The target was the antibiotic biosynthesis monooxygenase from Hydrogenedentes bacterium.

Target sequence: MISVIAKIPLQEGKADEFTEAFKEVAKGVATEEGNFLYSLNFSKKEPDLAVIMERYQDKEALGVHSESDHYKAFGPRIKDLVAGPPEVVIMKEIIVA

Starting nanobody, numbered sequentially along its chain: QVQLVESGGGSVQAGGSLRLSCAASGSISNLLTVGWFRQAPGKEREGVAALIRLIGFTYYADSVKGRFTVSLDNAKNTVYLQMNSLKPEDTALYYCAADYLEEDSGGNAFSVDYWGQGTQVTVSA

The predicted pose of the binder on its target:
Amino acid sequence: MISVIAKIPLQEGKADEFTEAFKEVAKGVATEEGNFLYSLNFSKKEPDLAVIMERYQDKEALGVHSESDHYKAFGPRIKDLVAGPPEVVIMKEIIVA
Amino acid sequence: QVQLVESGGGSVQAGGSLRLSCAASGSISNLLTVGWFRQAPGKEREGVAALIRLIGFTYYADSVKGRFTVSLDNAKNTVYLQMNSLKPEDTALYYCAADYLEEDSGGNAFSVDYWGQGTQVTVSA
């Protein structure tokens, strides 16, 4: 199992617009057999930092996600919302309760 | 082990152009993110431009939008930074950086960061 954290700094006041774009990609991700989590999160401390938490079966499932039509459509919708370079970390799951 | 080698730095007068290159040794199919950072004397390192392939997105810092272009040549496994209309404020050490998807001997996948050693860009008034 693979966990992904994506941190995407947004331009001030763009969280709602980002959330609408995320809802659309999330509908497509729900059809991916190898995805087990795809959530969008904001904290009160950093209201303009989008945090996406993801879980995948393996590297093949991550590849299906990255090459999907719904994911390819996501980038263009958010390109003008981003304020800084996204940080993406891919990790092996060691222990899951 | 991925290696990143920058080239194309140098001195130029304000208004001029430079093209930076970053030759990468890693497999293009495993490249997640690649881009350019810079650090001027006495300042914190900042992101300049990046290709975030996982989301199909190209990032530019506000200070370089419209002047700089990042691109990737898949066949040469080389990322470029085209810098036009250069200003003295662009003077910095420029670093190439990339994240790759790697696997351990147990078949687990995870991301790993690599950095180049940097190339100096100096823009005179």

All structures and binding effects described here were computed, and confirming them would take experiments.

## Variant 1: position 104

The first change was D to S at position 104 in the binder's CDR3, where the aspartate formed a salt bridge with target K92. It was predicted to weaken binding and was discarded. The variant could not be placed reliably on the target, so the lost charge pairing was only a possible cause.

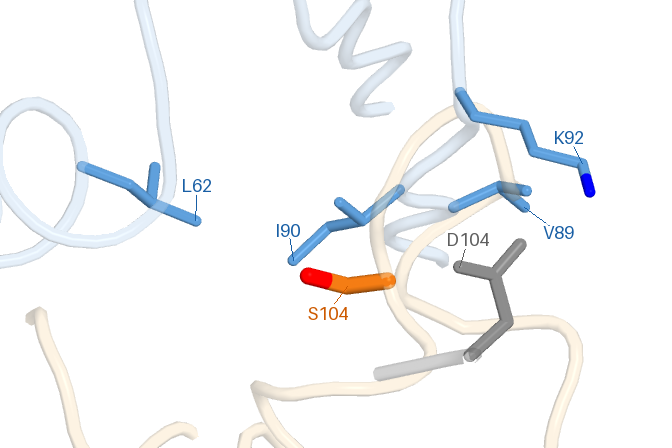
D to S at position 104, overlaid on the earlier pose near target I90 and K92, with the old side chain gray, the new one orange and target residues blue. Here and below, any dashes link polar atoms that lie close in one sampled model; only those that persist from model to model count as bonds in the text.

## Variant 2: position 33

T to Q at position 33 lengthened a CDR1 residue that had no consistent target contact. Predicted binding was essentially unchanged, and the starting design remained the running best. The glutamine only grazed target P86 and V88, apparently too lightly to matter.

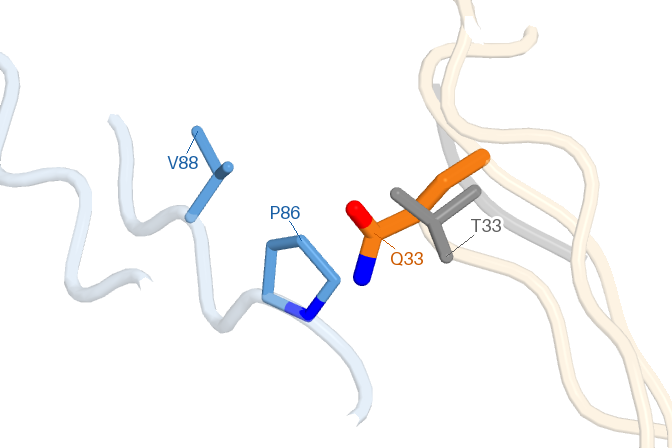
T to Q at position 33, beside target P86 and V88.

## Variant 3: positions 33, 54 and 55

T to Q at position 33 was combined with L to F at position 54 and I to F at position 55. In CDR2, L54 lay against target V88 and I55 against target Y71 and P86; both made backbone hydrogen bonds to Y71. The combination was predicted to strengthen binding greatly and became the running best.

Binder Q33 now hydrogen-bonded to the backbone of target P86, while F54 kept the leucine's contacts. F55 lost its hydrogen bond but added target I8, F74 and I78 to its partners. Fuller coverage of this hydrophobic patch plausibly helped, although no single change could be credited. Binder D104 lost its salt bridge, which thus appeared dispensable here.

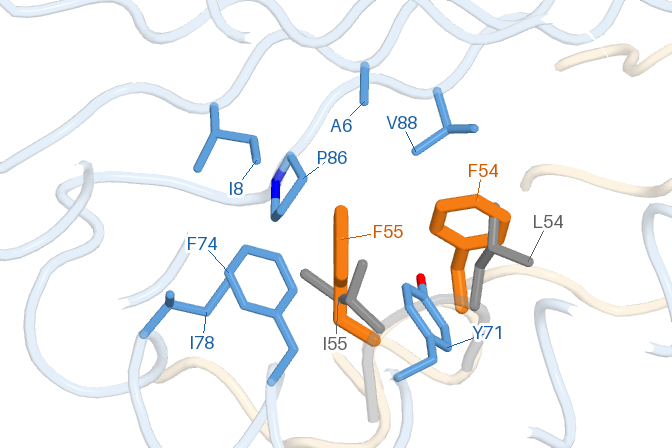
L to F at position 54 and I to F at position 55, among target I8, Y71, F74, I78, P86 and V88.

## Variant 4: positions 32, 55 and 59

The changes were L to I at position 32, F to Y at position 55 and Y to L at position 59. Binder L32 brushed target I90, and F55 occupied the hydrophobic patch. Binder Y59 lay along target V82 to P85, hydrogen-bonding to the A83 backbone.

The variant was predicted to weaken binding sharply and was dropped. I32 met target V88 and Y55 kept the phenylalanine's partners, but L59 lost all contact with target A83. That loss was a likely, though unisolated, cause.

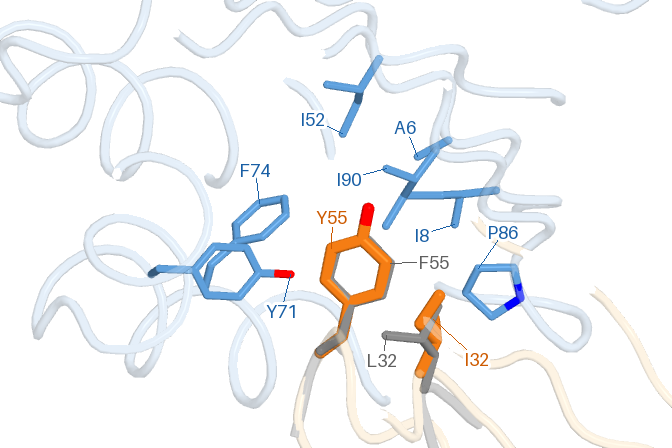
F to Y at position 55 and L to I at position 32, with target I8, Y71, F74, P86 and I90.

## Variant 5: positions 54 and 111

F to Y at position 54 accompanied S to Y at position 111. Binder F54 contacted target Y71 and V88. S111 rested against target I90, bonding to its backbone through both main chain and hydroxyl.

A large weakening of binding was predicted, and neither change was kept. Y54 preserved the earlier contacts, whereas Y111 lay across target V88 to I90 without the hydrogen bonds. The bulky ring probably prevented the backbones from pairing.

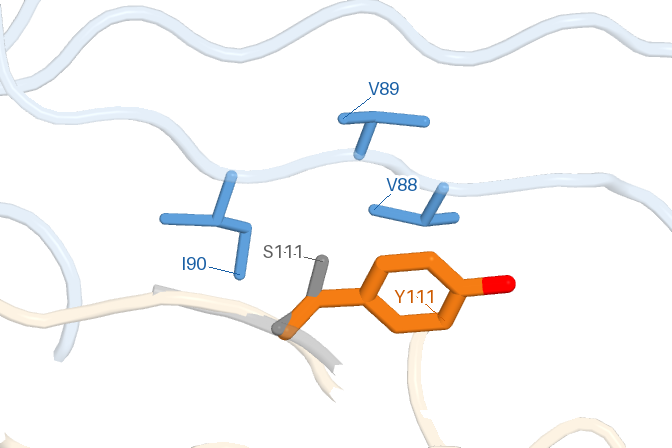
S to Y at position 111, against target V88, V89 and I90.

## Variant 6: positions 55 and 106

F to Y at position 55, in the hydrophobic patch, was paired with G to S at position 106, which had no lasting target contact. The pair was predicted to strengthen binding and was carried forward.

Y55 retained target I8, Y71, F74 and P86 but lost I78, and S106 found no regular partner. These contacts did not explain the gain, but the result suggested that Y55 had not been the main liability in variant 4.

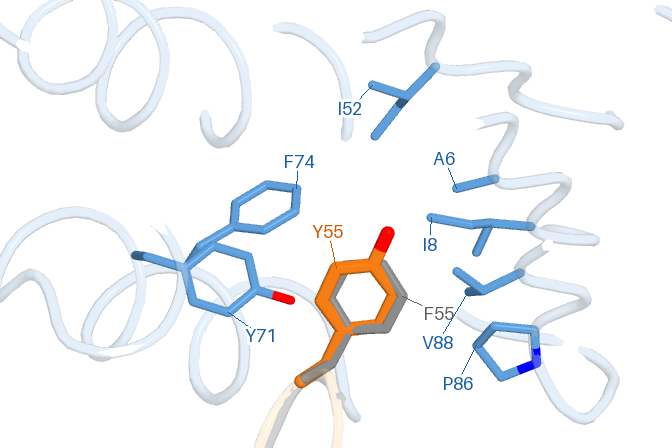
F to Y at position 55, among target I8, Y71, F74 and P86.

## Variant 7: positions 59 and 109

Next came Y to M at position 59 and A to Y at position 109. Binder Y59 covered target V82 to P85, and A109 touched target K59. The changes were predicted to weaken binding greatly and were rejected.

Y109 additionally reached target I2, while binder E103 lost target K59. Like leucine before it, M59 gave up the packing and hydrogen bond with target A83, again implicating the missing tyrosine.

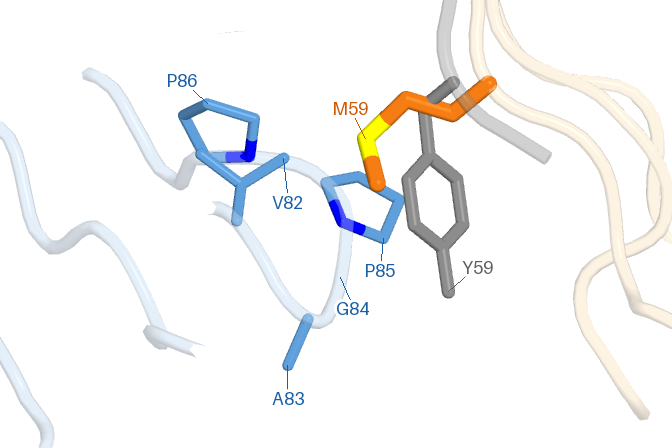
Y to M at position 59, along target V82 to P86.

## Variant 8: position 110

F to W at position 110 enlarged a ring that only skimmed target I90 and M91. Binding was predicted to stay about the same, so the running best stood. Tryptophan remained equally peripheral, and a new backbone hydrogen bond between binder G107 and target K59 brought no evident benefit.

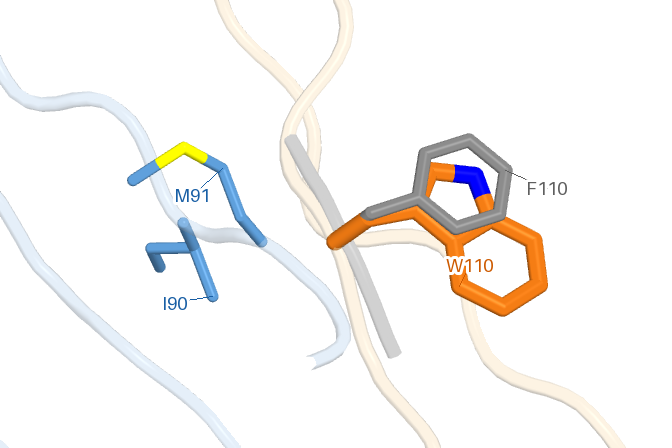
F to W at position 110, near target I90 and M91.

## Variant 9: position 111

S to G at position 111 removed the side chain that touched target I90 and bonded to its backbone. This alone was predicted to weaken binding severely, and serine was retained. Glycine kept the main-chain hydrogen bond but lost the hydroxyl bond and the packing. The serine side chain therefore seemed important in itself, although added loop flexibility may also have contributed.

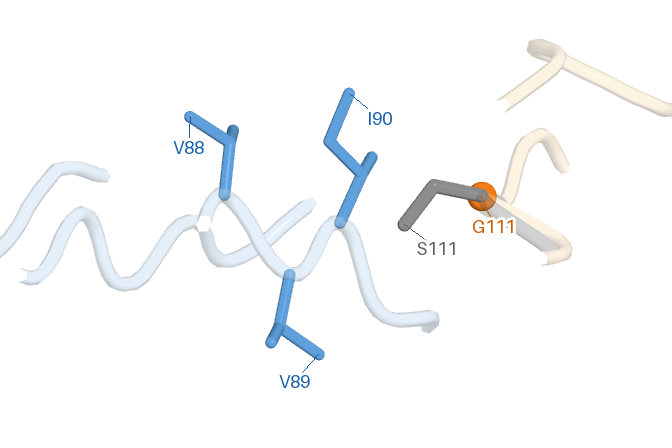
S to G at position 111, beside target V88, V89 and I90.

## Variant 10: positions 52 and 111

I to Y at position 52 was made with S to A at position 111. Binder I52 sat against target P85 and P86, while S111 held target I90. The variant was predicted to weaken binding greatly and was set aside. No dependable pose emerged, so crowding at the prolines and loss of the serine hydroxyl remained conjectures.

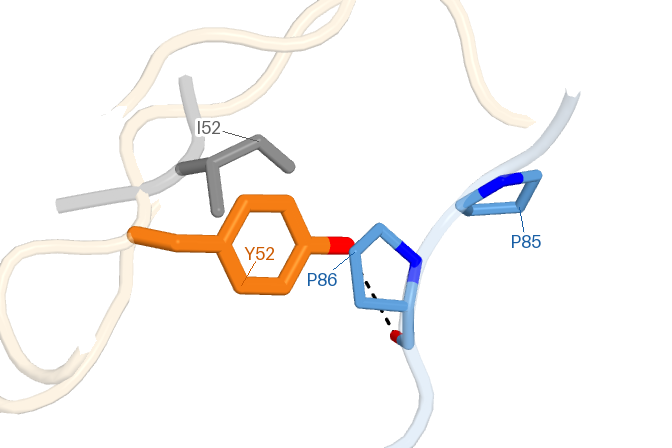
I to Y at position 52, with target P85 and P86.

## Variant 11: position 54

F to Y at position 54, against target Y71 and V88, was now tried alone. It was predicted to leave binding much as before, and F54 stayed. Tyrosine made the same contacts, so its hydroxyl seemed tolerated. This pointed to position 111 as the main cause of the loss in variant 5.

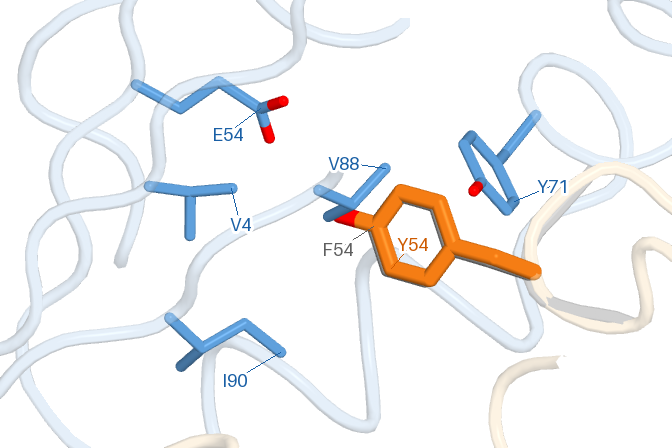
F to Y at position 54, near target Y71, V88 and I90.

## Variant 12: positions 28, 52 and 54

This variant joined I to L at position 28, I to S at position 52 and F to Y at position 54. Binder I28 had no stable partner, I52 contacted the target prolines, and F54 met target Y71 and V88. Binding was predicted to weaken sharply, and the changes were discarded.

The binder shifted, with Y54 moving to target L62 and neither L28 nor S52 engaging the target. Since Y54 alone had been tolerated, losing the hydrophobic support at binder position 52 was the likeliest cause.

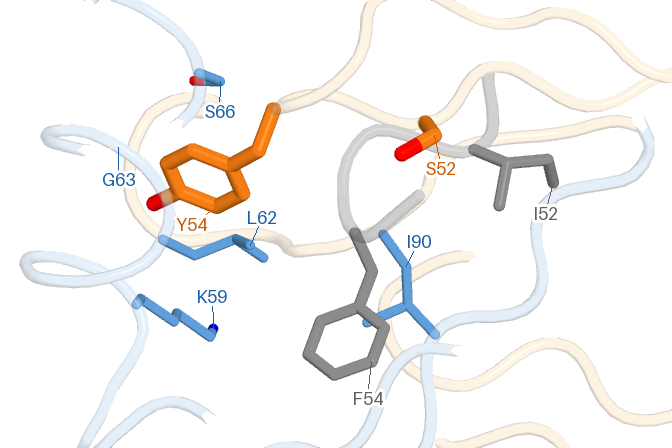
F to Y at position 54 and I to S at position 52, with the old binder overlaid on the new pose near target K59, L62 and S66.

## Variant 13: position 57

F to L at position 57 replaced a CDR2 ring spanning target G75, I78, K79 and V82. The change was predicted to weaken binding greatly and was not adopted. Leucine kept the helix contacts but missed target V82, which binder Y59 also lost. The ring probably bridged the helix and the adjoining loop.

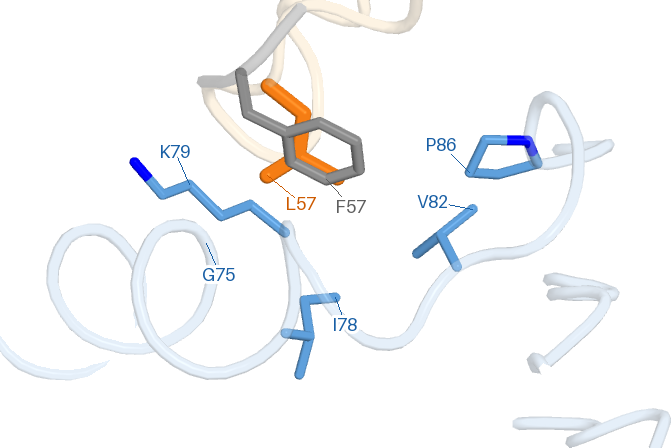
F to L at position 57, against target G75, I78, K79 and V82.

## Variant 14: positions 101 and 111

L to Y at position 101 and S to H at position 111 altered residues that both contacted target I90. Together they were predicted to weaken binding severely, leaving the running best in place. Y101 still touched I90, but H111 rested on target V89 without the serine's hydrogen bonds, again suggesting that a large residue disrupted backbone pairing.

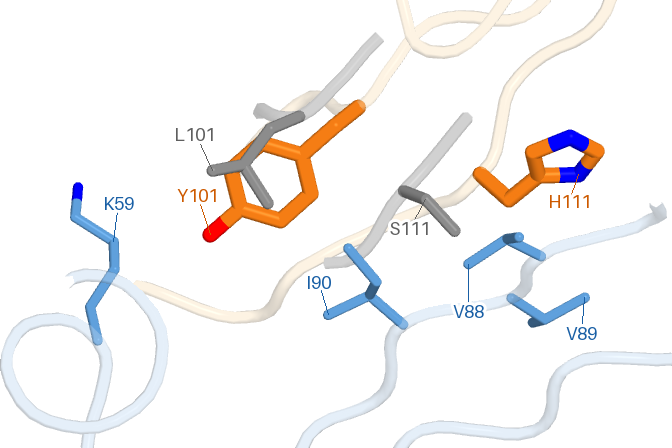
S to H at position 111 and L to Y at position 101, with target K59, V89 and I90.

## Variant 15: position 99

D to L at position 99 replaced a CDR3 carboxylate that lightly touched target V88. It was predicted to strengthen binding and gave a new running best.

Leucine touched V88 just as lightly. Elsewhere, binder A50 gained target P85, and F54 exchanged packing against target Y71 for P86. Removing a charge beside a nonpolar surface may have lowered the cost of shedding water, but the direct contacts offered no explanation.

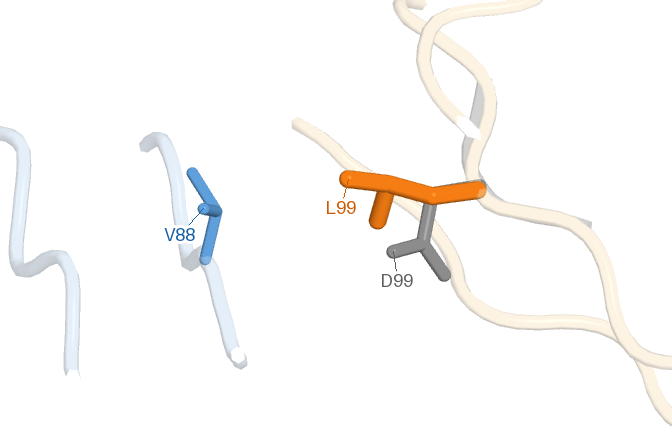
D to L at position 99, near target V88.

## Variant 16: positions 59 and 110

Y to S at position 59 was combined with F to V at position 110. Binder Y59 lined target V82 to P85, and F110 grazed target I90. The pair was predicted to weaken binding greatly and was dropped. Its placement was uncertain, but the outcome matched the other variants lacking Y59.

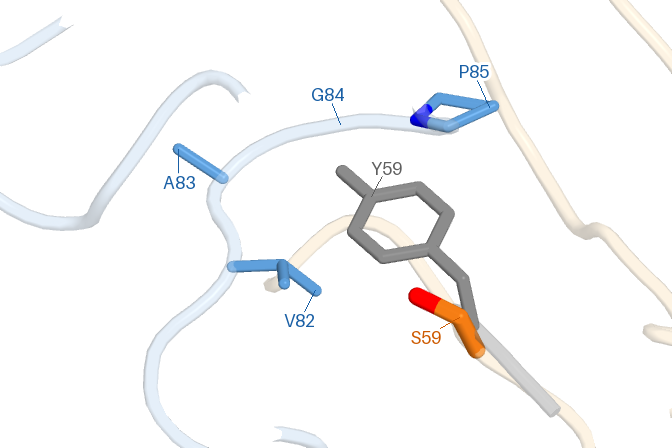
Y to S at position 59, overlaid on the earlier pose beside target V82 to P85.

## The resulting design

Variant 15 was the best overall, carrying Q33, F54, Y55, L99 and S106. It was predicted to bind far more strongly than the starting design, with a confidently modelled interface.

Final sequence: QVQLVESGGGSVQAGGSLRLSCAASGSISNLLQVGWFRQAPGKEREGVAALIRFYGFTYYADSVKGRFTVSLDNAKNTVYLQMNSLKPEDTALYYCAALYLEEDSSGNAFSVDYWGQGTQVTVSA

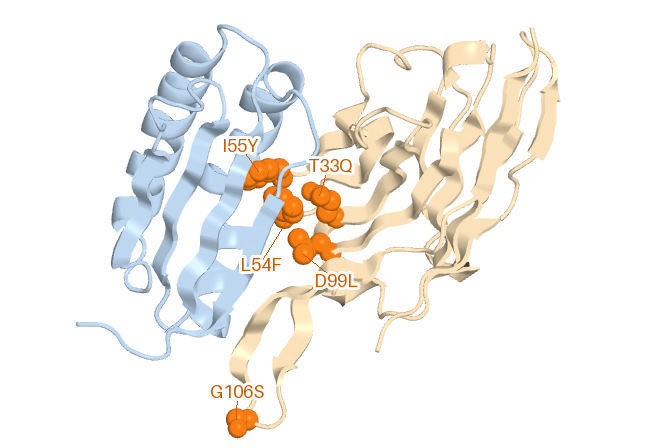
The final complex, with the target pale blue, the binder pale orange and side chains that differ from the start as orange spheres.

The predictions favored an aromatic CDR2: F or Y at position 54 against target V88, Y55 in the patch around target I8, Y71 and F74, and F57 reaching from the target helix to V82. Binder Y59 supplied a ring and a hydrogen bond at target A83, while hydrophobic I52 and polar Q33 engaged target P86. In CDR3, they favored a small, hydroxyl-bearing S111 against target I90, and leucine over aspartate at position 99.

They argued against shrinking binder F57 to leucine or replacing S111 with either smaller or bulkier residues. Replacing binder I52 or Y59 was also disfavored, although those changes were only tried alongside others.